The target was a Sel1 repeat family protein from Jiella.

Target sequence: MDIQGFLASVENGGAYVEADLLVDLGMRAALGRDGGVDLVSAHMYFNLADRKGAAGAAVYRQDVAQQMTRAEIVQALKAARHWLSLH

Starting nanobody, numbered sequentially along the chain: QVQLVESGGGLVQPGRSLRLSCAASGYTVSKSVNAWYRQAPGKQRELVASIGGTHIIDYADSVKGRFTISRDNGKNTVYLQMNSLKPEDTAVYYCNVNDKEYWGQGTQVTVSS

The two are predicted to dock like this:
């Protein structure tokens, strides 16, 4: 990445996360790659990825939800809203 | 006590298929993250495929489209269907539960003319 690309990334980095990165984060959370399975985080990441137009993210979100309680889904929806308020 | 027993390895010609099985006891495959790793001589053990308690599945780029991970909850068994086998797939294949916590003894797969 050249200096111009780096500066553009810094200017947008705090507010912008690519949909593909969000899908990857969701998959890692669902598969326990970073310290165990975390379906609440997986649901949140897939939700955010879907909002950004990542193909297939809604299917992943629905699949994860089938393994979650209603309370866990509410928690994940709150986390997604909170994440959007900060970014 | 968790036990994992791999089977189904063997010597096959390039382009052929094998199906590996990992019979599990002491845990429930449908509620765990199950994975296949492989290790070729002189190489580090690498992830081949993983499947969560969900239907979320991930594959190494080198096997996408050729290998399929699945499970049969009634038999408490995880499978790796390996199609279009190549010499570079030659390795000992290990089944794994919960991100490297439990391992089987491995089953040898050799792809050679």
């Amino acid at each position: 990445m050249d200096i111009q690309g780096f500066l553009a990334s810094v200017e947008n980095g705090g507010a912008y996360v690519e949909a593909d990165l969000l899908v990857d984060l969701g998959m890692r959370a669902a598969l326990g790659r970073d310290g165990g399975v975390d379906l609440v985080s997986a649901h949140m990441y897939f939700n955010l990825a879907d909002r950004k137009g990542a193909a297939g993210a809604a299917v992943y979100r629905q699949d994860v939800a089938q393994q979650m309680t209603r309370a866990e889904i509410v928690q994940a929806l709150k986390a997604a809203r909170h994440w959007l308020s900060l970014h | 006590q968790v036990q994992l027993v791999e089977s189904g390895g063997g010597l096959v010609q390039p382009g052929r298929s094998l199906r590996l099985s990992c019979a599990a006891s002491g845990y429930t495959v449908s509620k765990s993250v199950n994975a296949w790793y492989r290790q070729a001589p002189g190489k580090q053990r690498e992830l081949v495929a993983s499947i969560g308690g969900t239907h979320i599945i991930d594959y190494a780029d080198s096997v996408k489209g050729r290998f399929t991970i699945s499970r049969d909850n009634g038999k408490n068994t995880v499978y790796l269907q390996m199609n279009s086998l190549k010499p570079e797939d030659t390795a000992v294949y290990y089944c794994n539960v919960n991100d490297k916590e439990y391992w089987g003894q491995g089953t040898q797969v050799t792809v050679s003319s």

All structures and binding changes were computed, not measured, with each outcome reflecting a model's assessment of the predicted interface.

## Step 1: I51A, G52Y, I56K

With I51A, G52Y and I56K in CDR2, the nanobody ranked lower than the starting design, which remained the baseline. The variant had no reliable pose. Binder I51 and G52 had only grazed target L31, but I56 had packed against target M27, L31, F46 and Y60. A charged lysine probably suited that hydrophobic patch poorly, although the substitutions were not tested separately.

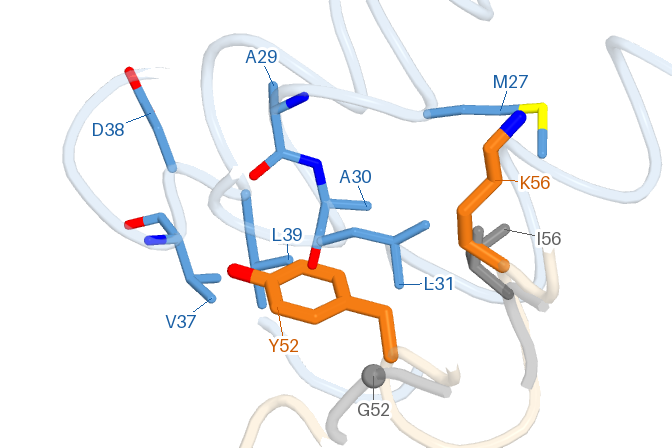
I56K and G52Y overlaid on the earlier pose near target M27, A30, L31 and L39, with old side chains gray, new ones orange and target residues blue. Each close-up shows one of several predicted models, with close polar atoms joined by dashes; the text goes by what most predictions agree on, which may be fewer bonds.

## Step 2: T54K

The CDR2 substitution T54K was predicted to bind far better and became the baseline. Threonine had packed against target V64 and Q67, whereas lysine only brushed D63, so its own contacts did not explain the gain. The loop may have settled more favorably: binder G52 gained a backbone hydrogen bond to target Q67, and binder H55 now lay against target V59 and Y60. Binder D58 lost its packing on target M27.

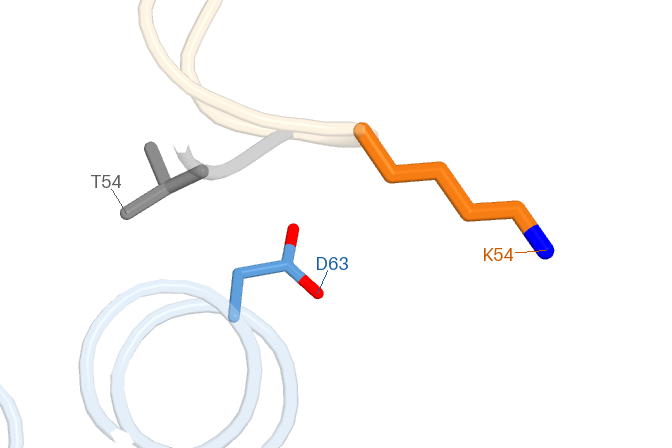
T54K beside target D63, with the old binder overlaid on the new pose.

## Step 3: K54Y, I56T, D58E

Combining K54Y, I56T and D58E was expected to reduce affinity greatly, and the baseline was kept. No dependable pose emerged. Binder I56 had filled a site lined by target M27, L31, F46, Y60, D63 and V64, which a smaller, polar threonine would probably fill less well. The longer glutamate might also have disturbed the salt bridge between binder D58 and target R33.

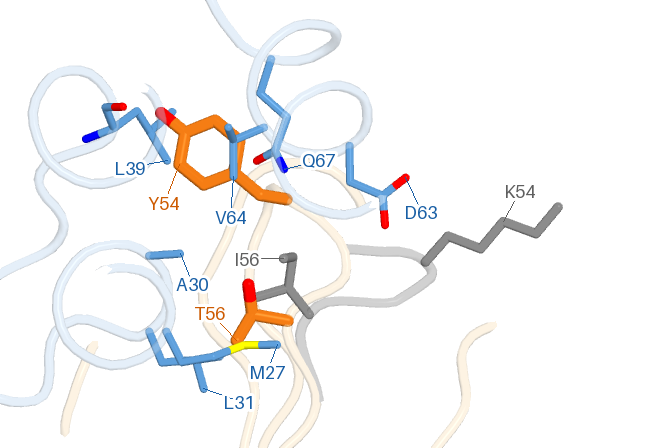
I56T and K54Y overlaid on the earlier pose near target M27, L31, D63 and V64.

## Step 4: I51L, I56F, D58E

The variant carrying I51L, I56F and D58E ranked far worse and was discarded. It could not be placed confidently on the target. Phenylalanine kept binder position 56 hydrophobic, but its ring may have been too bulky for the space beside target F46 and Y60. Changes to binder I51, at the edge of target L31, and to the D58 salt bridge could also have contributed.

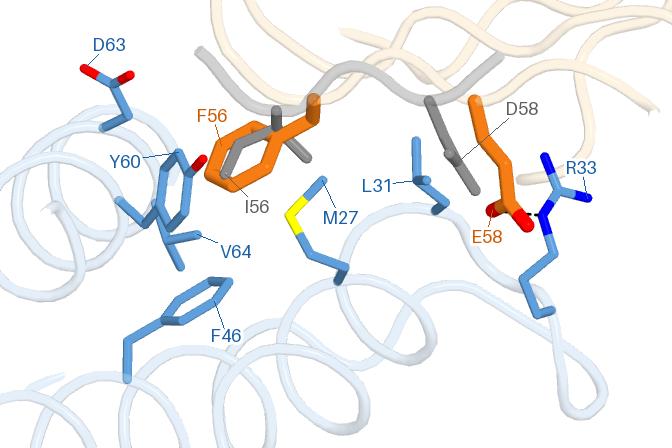
I56F and D58E with target M27, L31, R33, F46 and Y60.

## Step 5: G53M, I56L, D58F

Together, G53M, I56L and D58F ranked far lower, leaving the baseline unchanged. The pose was again uncertain. Leucine preserved the size of binder I56 but altered its branching, methionine added bulk where binder G53 had skimmed target D63 and Q67, and phenylalanine removed the charge that paired with target R33. Any of these could have been responsible.

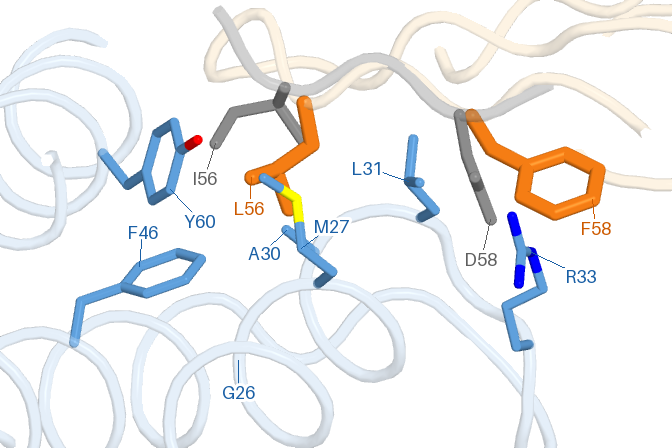
I56L and D58F overlaid on the earlier pose near target M27, L31, R33 and F46.

## Step 6: D58W

D58W was expected to enhance affinity and was carried forward. The salt bridge to target R33 gave way to packing by tryptophan, whose broad ring can lie favorably against an arginine side chain. Binder L47 also came to rest on target R33, and binder S50 on target L31. The charge pair was evidently dispensable in the model.

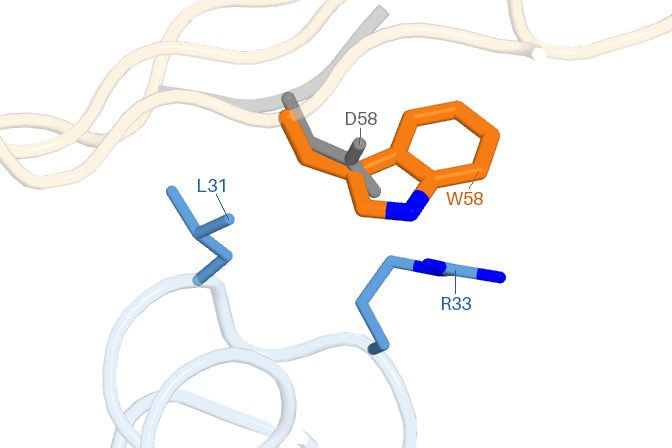
D58W with target L31 and R33.

## Step 7: G52L, H55I, I56A

A nanobody with G52L, H55I and I56A was predicted to bind far worse and was not retained. It lacked a credible pose. In the baseline, binder G52 had hydrogen-bonded to target Q67 through the backbone, while binder H55 had packed on target V59, Y60 and D63 and hydrogen-bonded to D63. Isoleucine could not supply histidine's side-chain hydrogen bonding, and alanine at 56 would probably leave the hydrophobic site underfilled.

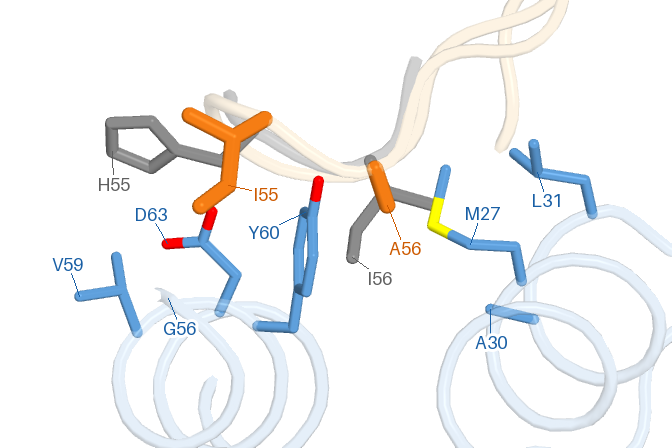
I56A and H55I with target M27, L31, V59, Y60 and D63.

## Step 8: W58G

W58G ranked about the same as the baseline, so tryptophan stayed. Glycine made only glancing contact with target L31 and R33, and binder S50 no longer packed on L31. Since losing the ring cost so little, the gain in step 6 may have owed more to removing aspartate than to adding tryptophan.

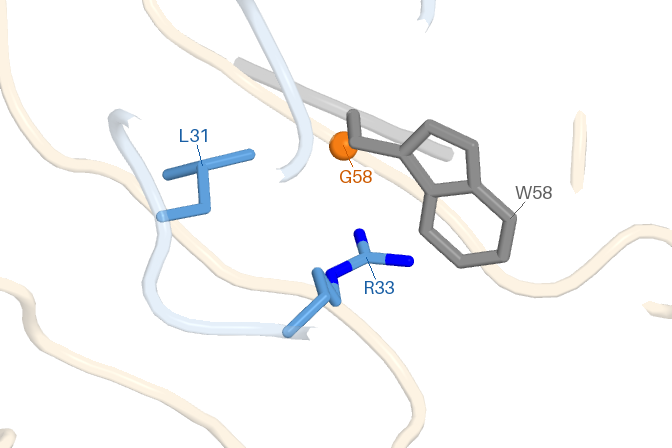
W58G with target L31 and R33.

## Step 9: T28I, S32G, G52L

Introducing T28I and S32G in CDR1 with G52L in CDR2 gave a design that ranked higher and became the baseline. Binder position 28 had no consistent target contact before or after. Binder G32, previously an unengaged serine, formed a backbone hydrogen bond to target Q67, as did binder S30. Position 52 exchanged its own backbone bond to Q67 for leucine packing on target A30 and Q67.

Binder K54 also gained a backbone hydrogen bond to target D63, and I56 shifted from target V64 to A30, while binder L47 and S50 lost their packing. Glycine's flexibility and leucine's added surface plausibly helped, but no single substitution could be credited.

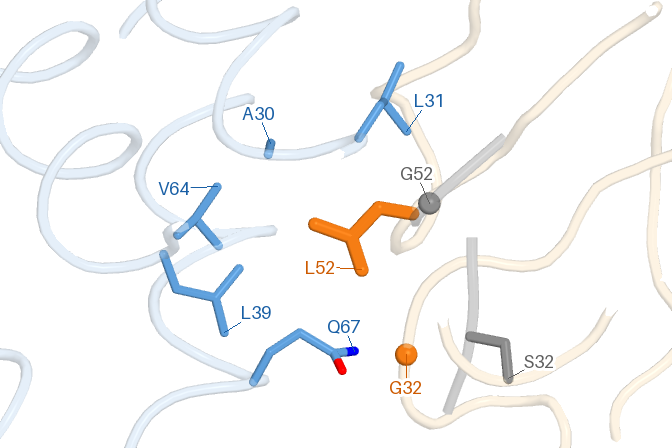
G52L and S32G with target A30, L31, V64 and Q67.

## Step 10: I56M, D99H, K100H

Pairing I56M with the CDR3 substitutions D99H and K100H was expected to reduce affinity, and the variant was dropped. Methionine occupied much the same site as isoleucine but lost target L31 and picked up V64. Binder D99 had packed on target V37 and hydrogen-bonded to its backbone; histidine instead bonded to the backbone of target G32 and G35 and packed on G32, G36 and V37. Binder position 100 lost its faint contact with target G32. These mixed changes offered no clear explanation.

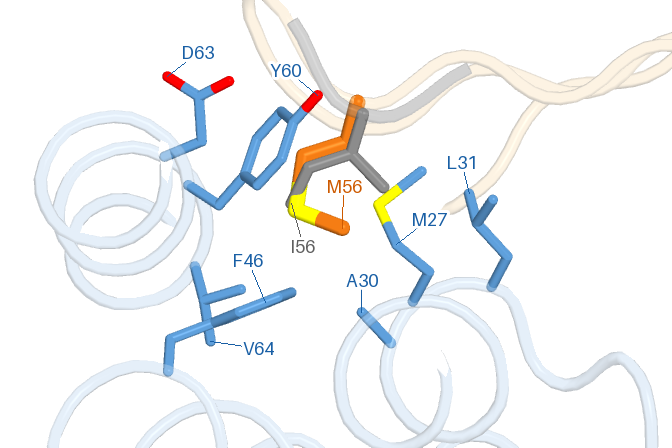
I56M with target M27, A30, L31, F46, Y60 and V64.

## Step 11: V33A

On its own, V33A in CDR1 ranked worse, so valine was retained. It had packed against target L31 and V37, whereas alanine scarcely reached those residues or A30. The loss suggested that this nonpolar surface needed more than a methyl group to cover it.

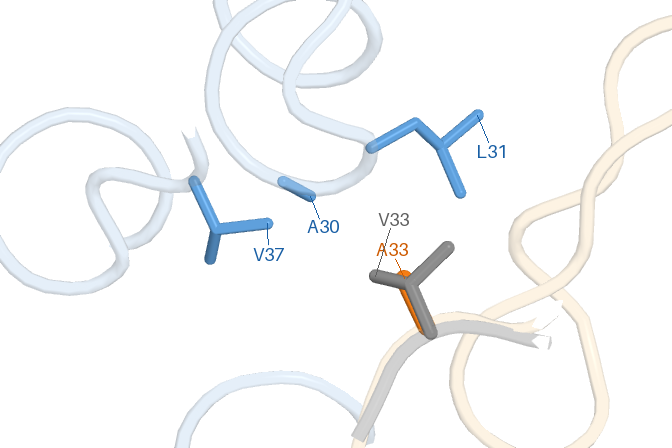
V33A with target A30, L31 and V37.

## Step 12: K31Y, V33G, K54Y

The set K31Y, V33G and K54Y was predicted to bind worse and did not replace the baseline. Both tyrosines preserved the earlier contacts: a light touch on target Q67 from binder position 31, and a backbone hydrogen bond to target D63 from position 54. Glycine at 33 lost the packing on target L31 and V37, making it the likeliest cause in light of step 11.

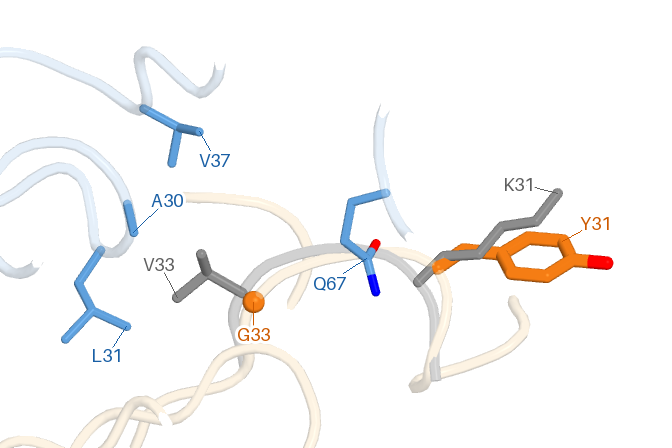
V33G and K31Y with target A30, L31, V37 and Q67.

## Step 13: S50R, I56Q, W58F

With S50R, I56Q and W58F, the design ranked far lower and was set aside. Its position on the target was unresolved. Glutamine introduced a polar amide where binder I56 had met a largely hydrophobic site, and arginine added bulk and charge where binder S50 had grazed target L31. Both seemed likelier causes than W58F, since even glycine had been tolerated at 58.

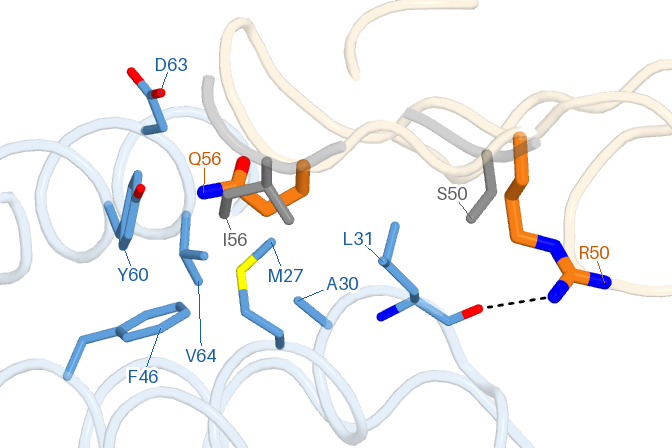
I56Q and S50R with target M27, L31, F46 and Y60.

## Step 14: L52V

L52V alone was expected to reduce affinity sharply, and leucine was kept. Valine packed on target L31 but gave up leucine's contacts with A30 and Q67. Its shorter side chain, branched close to the backbone, probably fitted this space poorly despite being hydrophobic.

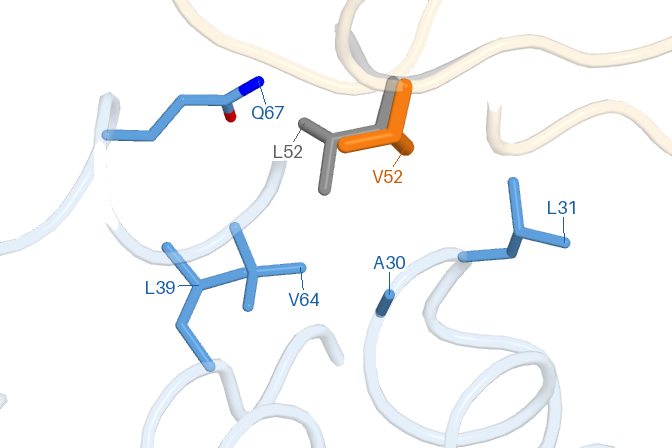
L52V with target A30, L31 and Q67.

## Step 15: S30H, V33D, L52I

The combination of S30H, V33D and L52I ranked far worse, and the baseline stood. Binder H30 kept the backbone hydrogen bond to target Q67, I52 still packed on target A30 and Q67, and W58 gained packing on target L31. Aspartate at 33, however, lost L31 and only skimmed target V37. A charge on this nonpolar surface was a plausible cause, though isoleucine's valine-like branching at 52 could also have mattered.

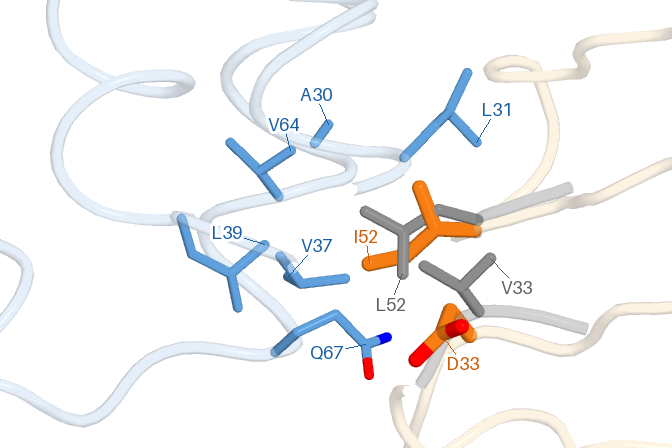
L52I and V33D with target A30, L31, V37 and Q67.

## Step 16: S50D

S50D was expected to leave affinity essentially unchanged and was not adopted. Where serine had only brushed target L31, aspartate packed against it and formed a salt bridge with target R33. Binder D99 meanwhile lost its hydrogen bond and packing with target V37, which may have offset the gain.

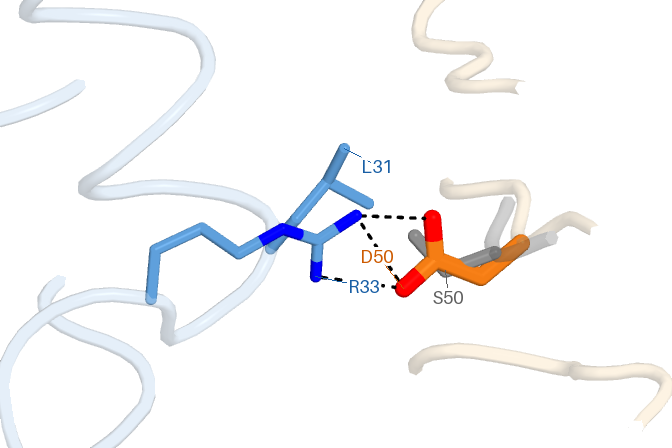
S50D with target L31 and R33.

## Final design and target preferences

The best design came from step 9. It carried T28I, S32G, G52L, T54K and D58W, had a confidently modelled interface, and was predicted to bind far better than the start.

Final sequence: QVQLVESGGGLVQPGRSLRLSCAASGYIVSKGVNAWYRQAPGKQRELVASILGKHIIWYADSVKGRFTISRDNGKNTVYLQMNSLKPEDTAVYYCNVNDKEYWGQGTQVTVSS

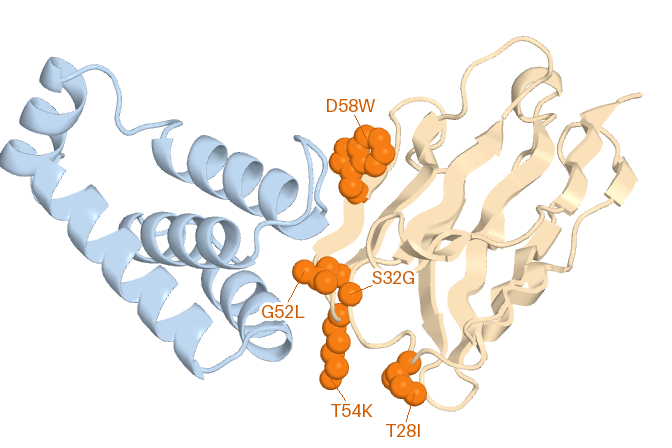
The final complex, with the target pale blue, the binder pale orange and side chains that differ from the start as orange spheres.

The predictions favored a hydrophobic core built on binder I56 against target M27, A30, L31, F46 and Y60, binder L52 against target A30 and Q67, and binder V33 against target L31 and V37. Single substitutions supported leucine over valine at 52 and valine over alanine at 33. Every variant replacing I56 ranked lower, although each also carried other changes.

Around this core, the favored design used backbone hydrogen bonds from binder S30 and G32 to target Q67 and from K54 to target D63. Binder H55 combined packing on target V59 and Y60 with hydrogen bonds to D63, and D99 engaged the backbone of target V37. Lysine was strongly preferred to threonine at 54, perhaps through loop placement, while position 58 accepted tryptophan or glycine about equally.

The predictions argued against shrinking the side chains at 33 and 52 and, less directly, against polar or charged residues at 33 and 56. Salt bridges to target R33 brought no net predicted advantage, so close nonpolar fit and backbone hydrogen bonding were the features to preserve.